# A minibinder against a BrnT family toxin

The starting design is a 93-residue minibinder that lies against a BrnT family toxin with one strand and three helices. All structures and shifts in binding here are computed, not measured.

Target: MSFVYEFEWDRSKASANVTKHAVDFKLAATVFKDPLAATIFDGDHSGDEQRWVTIGKDEDGRYILVVHTFQEVEPNRASVRIISARRPTKPEIAQYEETYQ

Starting design: QRILLEVPEETARKTVEVIRIKAEIVSSLRAKGLNTPKDYVKGIVDYARANPDKYSVPPDFNVDDYDFDDYDYDYDYNNEAFLVMWKASRLLQ

The predicted pose of the binder on its target:
């Protein structure tokens, strides 16, 4: 059985993210293939959409912290809008590693 | 822009389940008028303690040991309160 993530993002935000963080949203999406990825709730300052933070390894094996929305649209399908992505700090990586080491 | 990514169902199950539980905690807190980062961390810890067959809370975990005054909801999450959010959230993993 497989699950499908439908990722979307604003092109201008993706370009700004590369300028600011040197992280491509397309690469950030591959974090969701990491079976050890960890997700926390990121407050609700936006009011209308819950925001989440996921830390995991991208397809190149390097860590990315992704800020995103999440909505189940079908039993095996979710819609995810990527808002920003960056390299996590050492303490943030330790949170990921602490659970699995 | 839009892409599709296919993953094994078991890979996605953990993320989906975690989001469902935490969204329910947030909704419960908001119904009581509670919405601060400290409120959320307390909510997670209380939920984990109420379900000891599923979760284990370190006996020395104390929300009051941490300073939440510097919590930053913006995308720059490099402070003690944000790291405590991670630590508490991992209790439900």
């Amino acid at each position: 059985m497989s699950f499908v993530y439908e990722f979307e993002w604003d092109r201008s935000k993706a370009s700004a993210n590369v300028t600011k963080h040197a992280v491509d949203f397309k690469l950030a999406a591959t974090v969701f293939k990491d079976p050890l990825a960890a997700t926390i709730f990121d407050g609700d300052h936006s009011g209308d959409e819950q925001r989440w933070v996921t830390i995991g390894k991208d397809e190149d094996g390097r860590y990315i912290l992704v800020v995103h929305t999440f909505q189940e649209v079908e039993p095996n399908r979710a819609s995810v809008r990527i808002i920003s992505a960056r390299r996590p700090t050492k303490p943030e990586i330790a949170q990921y590693e602490e659970t699995y080491q | 822009q839009r892409i599709l990514l296919e993953v094994p169902e078991e890979t996605a199950r953990k993320t989906v389940e975690v989001i469902r539980i935490k969204a329910e905690i947030v909704s419960s807190l908001r119904a009581k008028g509670l919405n601060t980062p400290k409120d959320y961390v307390k909510g997670i810890v209380d939920y984990a303690r109420a379900n000891p067959d599923k979760y284990s809370v370190p006996p020395d975990f104390n929300v009051d040991d941490y300073d939440f005054d510097d919590y930053d909801y913006d995308y720059d999450y490099n402070n003690e309160a944000f790291l405590v959010m991670w630590k508490a959230s991992r209790l439900l993993q």

Target residues are labelled as such; all others are the binder's. The binder's strand pairs with the backbone of target Phe3, Tyr5, Phe7 and Trp9. Helix 1 covers target Phe3, Trp52 and Phe70, helix 2 meets target Phe41, and helix 3 rests on target Ile40, Ile55 and the target's C-terminal helix. This design is the first lead.

## Helix 1 and the aromatic face

Mutant E9R+V16I; predicted target binding is preserved. Arg9 still touches target Met1 but loses the backbone hydrogen bond to it. Ile16 keeps valine's contacts with target Phe3 and Phe70 and gives up target Glu72. A tie leaves the current lead in place.

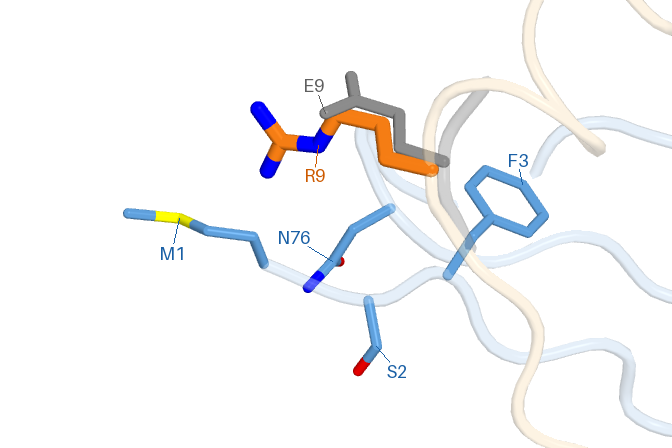
E9R beside target Met1, Phe3 and Asn76, with the old side chain gray, the new one orange and target residues blue. In every panel, a dashed line is a polar contact in that particular model; the text counts only contacts that most of the models share.

In the R20D+A23M variant, modelled recognition of the target equals that of the current lead. Asp20 turns a salt bridge with target Glu72 into a meeting of like charges, while Met23 reaches beyond target Trp52 to target Phe41 and Gln50. The effects may cancel, or both may be small.

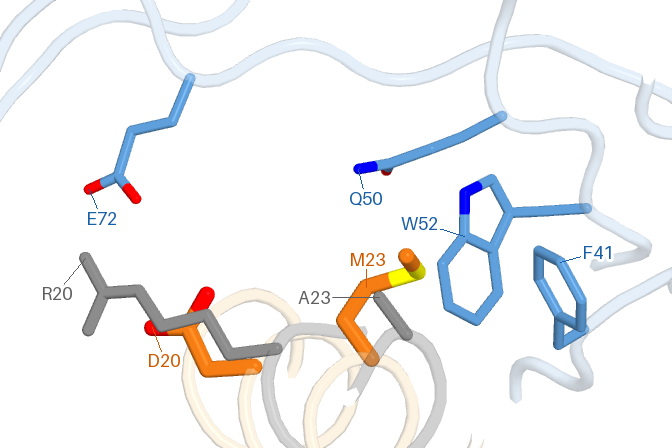
A23M and R20D with target Phe41, Gln50, Trp52 and Glu72.

Status of I19V+Y77A: predicted affinity retained from the current lead. The shorter Val19 loses target Thr39 but stays against target Trp52 and Phe70, which may be the contacts that matter. Tyr77 only grazes the target, so alanine has little to lose there.

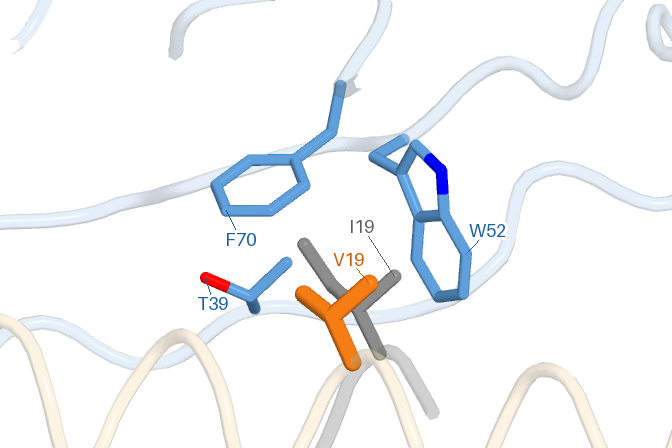
I19V with target Thr39, Trp52 and Phe70.

Mutant L4A+V16R+R20K+F82L; computed binding is preserved. Lys20 lets go of target Glu72, and Arg16 takes over the salt bridge while still lying against target Phe3 and Phe70, a plausible compensation. Ala4 largely withdraws from target Val4 and Glu6, as does Leu82 from target Ile40 and Glu92.

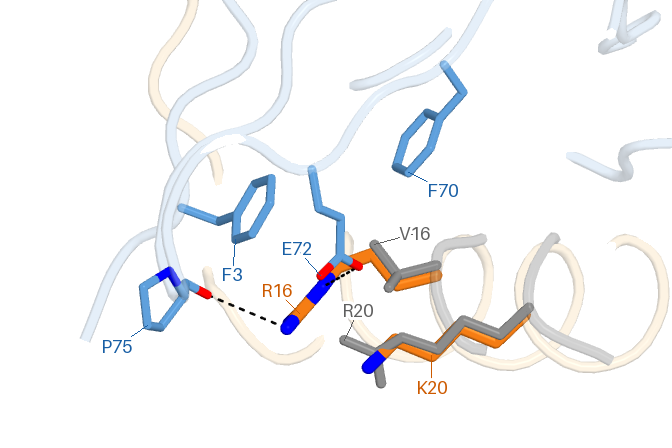
V16R and R20K with target Phe3, Phe70 and Glu72.

## The strand and outlying helix positions

In the E6G+Y40E variant, predicted recognition matches the current lead's. Gly6 loses the hydrogen bond to target Ser2, and Glu40 only brushes target Phe41, where tyrosine sat closely. Arg30 now meets that ring and may stand in.

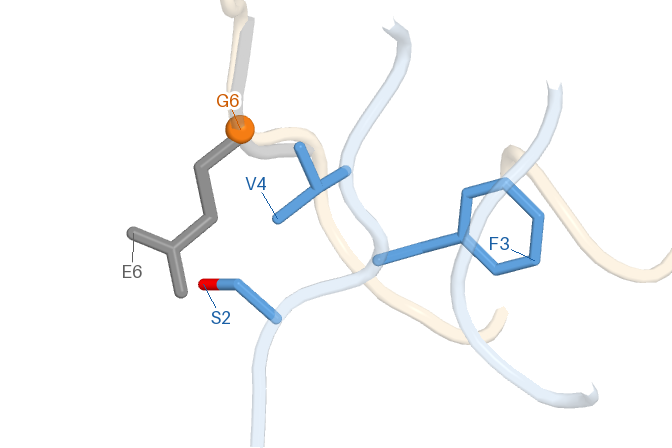
E6G with target Ser2, Phe3 and Val4.

Status of E6M+E9M+K14V+Y77R: expected affinity retained. Hydrogen bonds from positions 6, 9 and 14 to target Ser2, Met1 and Tyr100 disappear, while Met9 adds contact with target Phe3 and Asn76. Arg77 finds no steady partner. These polar contacts appear replaceable.

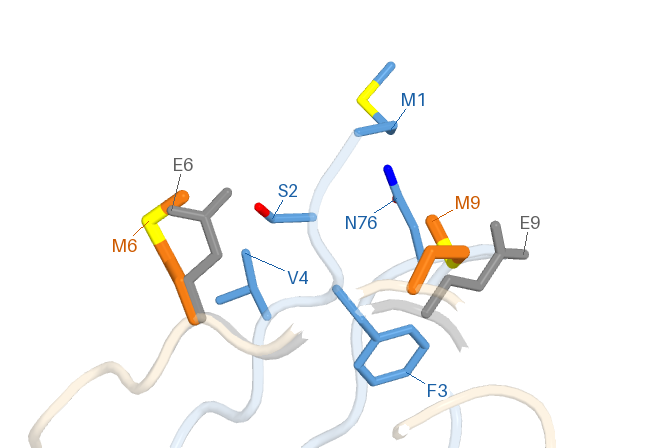
E9M and E6M with target Met1, Ser2, Phe3 and Asn76.

Mutant Q1G+E9K; modelled binding is unchanged. Gly1 loses glutamine's side-chain contacts with target Trp9 but keeps the backbone hydrogen bond. Lys9 holds target Met1 as glutamate does, which makes sense for a backbone bond that needs no particular charge.

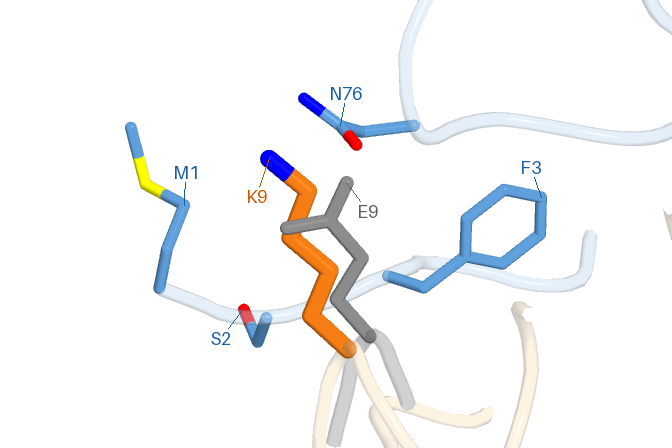
E9K with target Met1, Ser2, Phe3 and Asn76.

In the L4N+E6R+K14I+R90Y variant, computed recognition is level with the current lead. Tyr90 extends arginine's contact with target Thr99 to target Ala38, Gln95 and Tyr96, and Arg6 keeps the hydrogen bond to target Ser2. Asn4 loses target Glu6, and Ile14 cannot form lysine's bond to target Tyr100. The wider footprint at position 90 comes with no net gain.

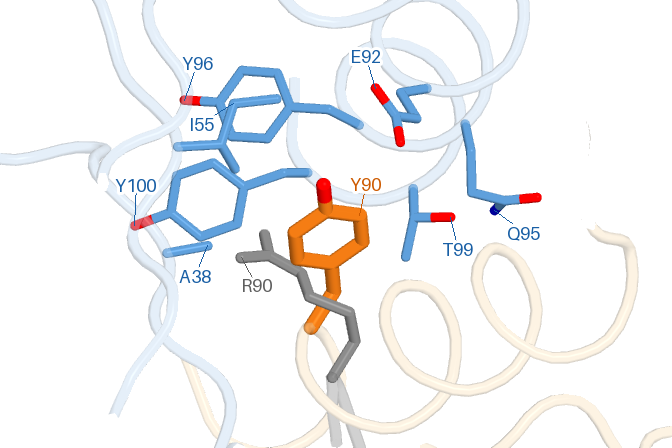
R90Y with target Ala38, Gln95, Tyr96 and Thr99.

## Around target Ile40

Status of R2K+L83V+W86L+S89N: predicted affinity retained. Leu86 trades tryptophan's broad seat, including target Val53 and Ile55, for target Tyr100; both it and Asn89 still touch target Ile40. Val83 moves from target Pro91 and Glu92 to target Gln95, and Lys2 drops the salt bridge to target Glu6. The starting design remains the lead.

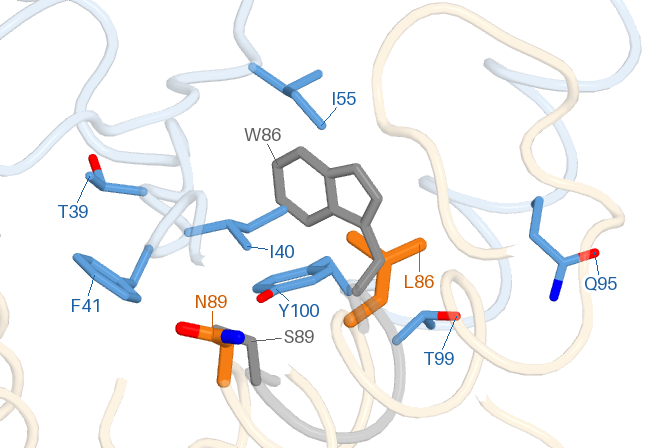
W86L and S89N with target Ile40, Ile55, Gln95 and Tyr100.

Mutant T15I+N79Y+E80P+W86L; predicted target binding is enhanced. This time Leu86 keeps target Ile40, Ile55 and Gln95, and exchanges target Ala38 and Val53 for target Glu92 and Tyr96. Nearby, Met85 reaches target Ile40 and Lys87 forms a salt bridge with target Glu98. Ile15 only skims the target, and Tyr79 and Pro80 make no steady contact.

Proline often suits the start of a helix and may help seat helix 3. No single change can take the credit, however, and W86L also appears in the preceding tie. This candidate becomes the current lead.

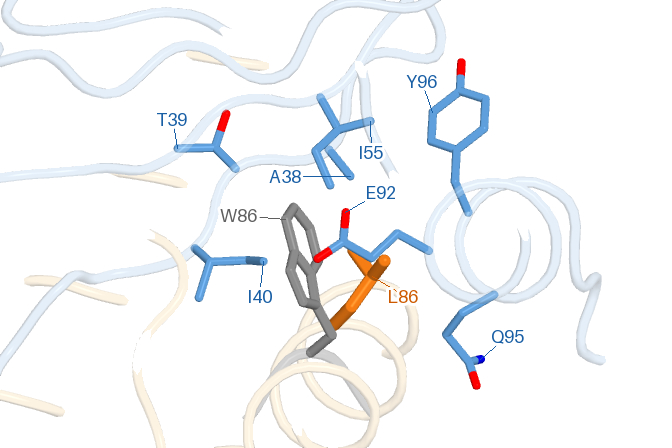
W86L with target Ile40, Ile55, Glu92, Gln95 and Tyr96.

In the K22L+D70G variant, modelled recognition improves over the current lead. Leu22 gives up lysine's hydrogen bond to the backbone of target Thr39, keeps target Trp52 and adds target Ile40. A nonpolar side chain plausibly suits this greasy patch better than a charge. Position 70 has no steady contact before or after, though glycine could act through the loop's shape. Both changes are carried forward.

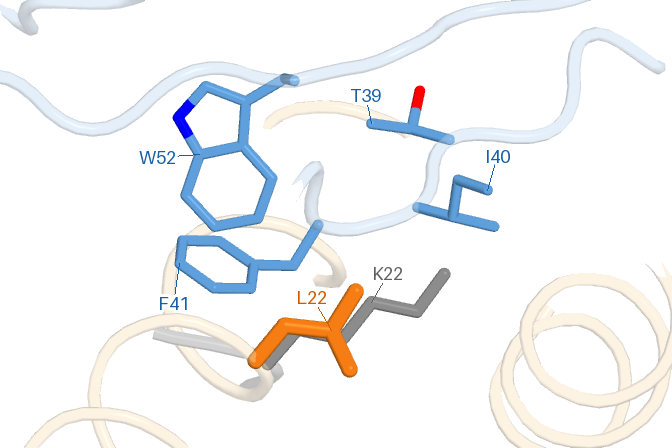
K22L with target Thr39, Ile40, Phe41 and Trp52.

## The strand, the helices and the target's Gly43 loop

Status of Q1N+V7M+I19M+S27N: predicted affinity diminished versus the current lead. Met7 adds target Phe7 and Phe32 to valine's contacts, and Met19 adds target His68. Asn1 loses a side-chain hydrogen bond to target Trp9, while position 27 stays marginal. The contacts do not readily explain the decline; flexible methionines may fit less well than the β-branched residues they replace. The candidate is dropped.

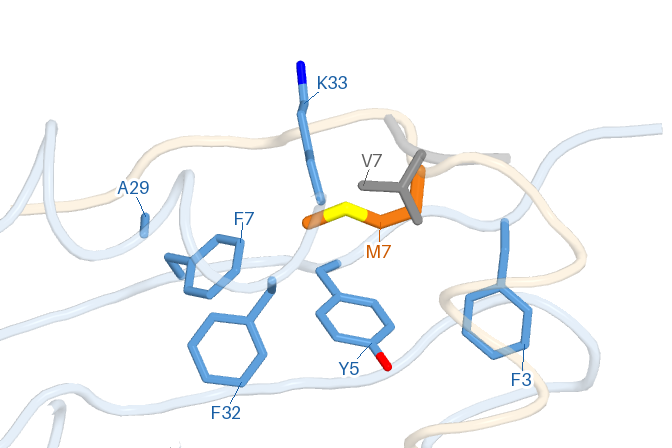
V7M with target Phe3, Tyr5, Phe7, Phe32 and Lys33.

Mutant S28D+P37E; computed binding is enhanced. Where proline has no steady contact, Glu37 hydrogen-bonds to the backbone of target Gly43 and Asp44, despite the latter's like charge. Position 28 stays off the interface. The new bonds may help, but so might an indirect effect of Asp28. This candidate becomes the current lead.

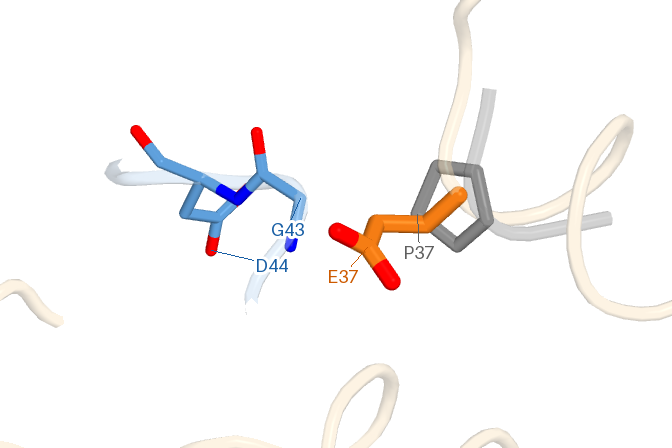
P37E with target Gly43 and Asp44.

In the L4M+L5V variant, expected recognition equals that of the current lead. Met4 still lies against target Val4 and Glu6. Val5 keeps the backbone pairing with target Tyr5 and the contacts with target Phe7 and Lys33. These nonpolar swaps seem equivalent, and the lead stands.

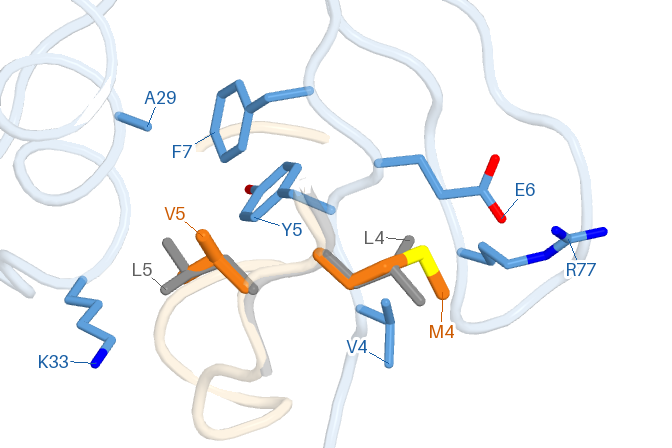
L5V and L4M with target Val4, Glu6, Phe7 and Lys33.

Status of I15T+E37P+Y75Q+Y77G: modelled affinity retained. Thr15 loses target Phe32, Pro37 loses the bonds to the target loop, Gln75 leaves target His45, and Gly77 hardly reaches the target. Tyr73 gains a hydrogen bond to target Asp42, possibly compensating. Neither Ile15 nor Glu37 looks indispensable, though both stay in the unchanged lead.

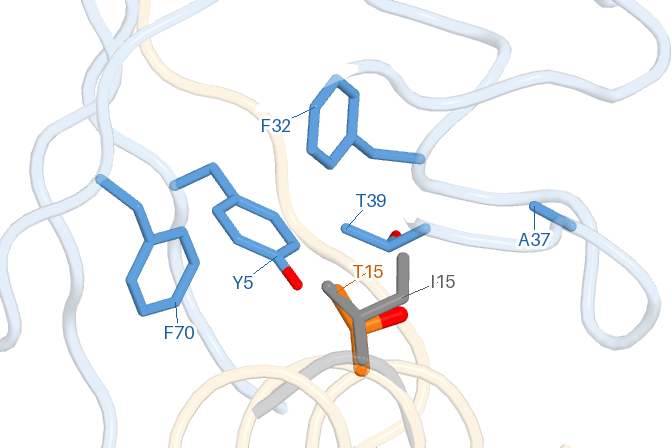
I15T with target Tyr5, Phe32 and Thr39.

Mutant D76W+S89I; predicted target binding is greatly diminished. Asp76 lightly touches target His21, Arg86 and Thr89, whereas Trp76 has no steady partner. Ile89 meets target Ile40 as serine does. Elsewhere, Phe82 loses target Val53 and Leu65, Val16 loses target Glu72, and Arg30 gains bonds to the target loop. Such scattered differences suggest that added bulk shifts the binder, but either change could be responsible. Neither is kept.

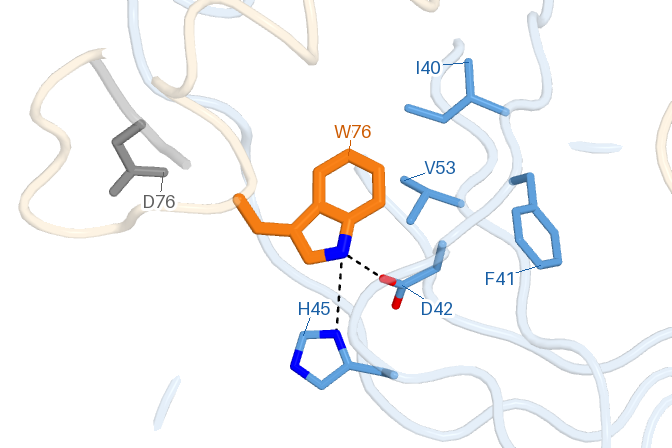
D76W, with the old binder laid onto the new pose, near target Ile40, Phe41, Asp42, His45 and Val53.

In the L5R+I19L variant, computed recognition is poorer than in the current lead. Arg5 keeps its backbone pairing and target Phe7, but loses target Lys33 and brings a positive charge near target Lys26, making repulsion a plausible cause. Leu19 touches the same residues as isoleucine, although its different branching could also contribute. The lead stands.

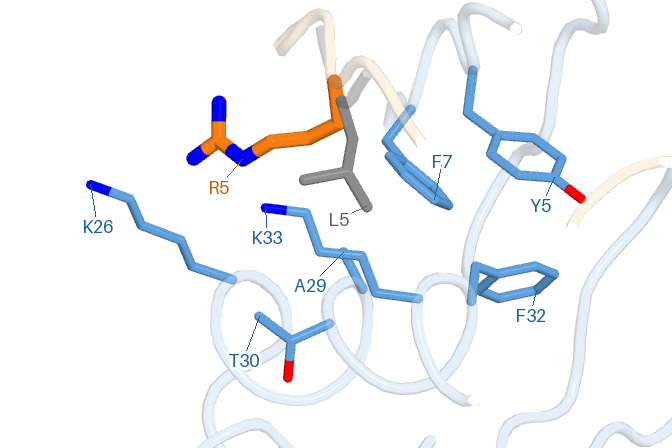
L5R with target Phe7, Lys26 and Lys33.

## The whole interface

The best design is the lead established by S28D+P37E, carrying T15I+K22L+S28D+P37E+D70G+N79Y+E80P+W86L in all. It is predicted to bind far better than the start, with a confidently modelled interface.

Final design: QRILLEVPEETARKIVEVIRILAEIVSDLRAKGLNTEKDYVKGIVDYARANPDKYSVPPDFNVDDYDFDGYDYDYDYNYPAFLVMLKASRLLQ

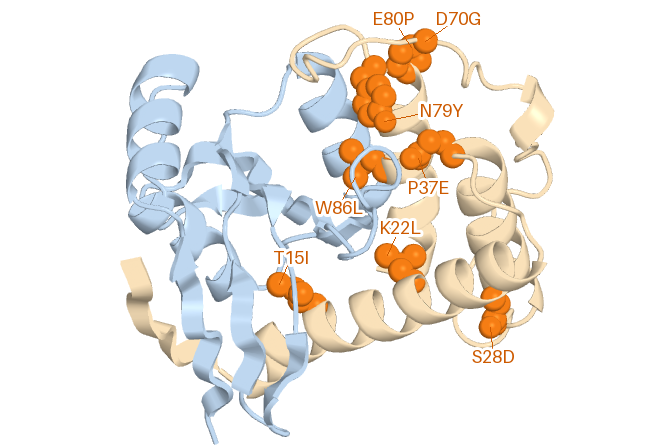
The final complex, with the target pale blue, the binder pale orange and side chains that differ from the start as orange spheres.

The predictions favor a strand paired along target Phe3 to Trp9, with compact nonpolar side chains at binder positions 3, 5 and 7. On helix 1 they favor β-branched isoleucine or valine at 19 against target Trp52 and Phe70, and leucine at 22 beside target Ile40. On helix 3 they favor nonpolar Phe82, Met85 and Leu86 around target Ile40, with Pro80 at the helix start and Lys87 facing target Glu98. Glu37 can bond to the target loop but appears optional, and positions 4, 6, 9 and 14 accept varied chemistry.

The predictions argue against a positive charge at 5, methionine at 7, methionine or leucine at 19 and, most strongly, bulky replacements at 76 and 89 together. Each of these preferences is inferred from changes made in combination.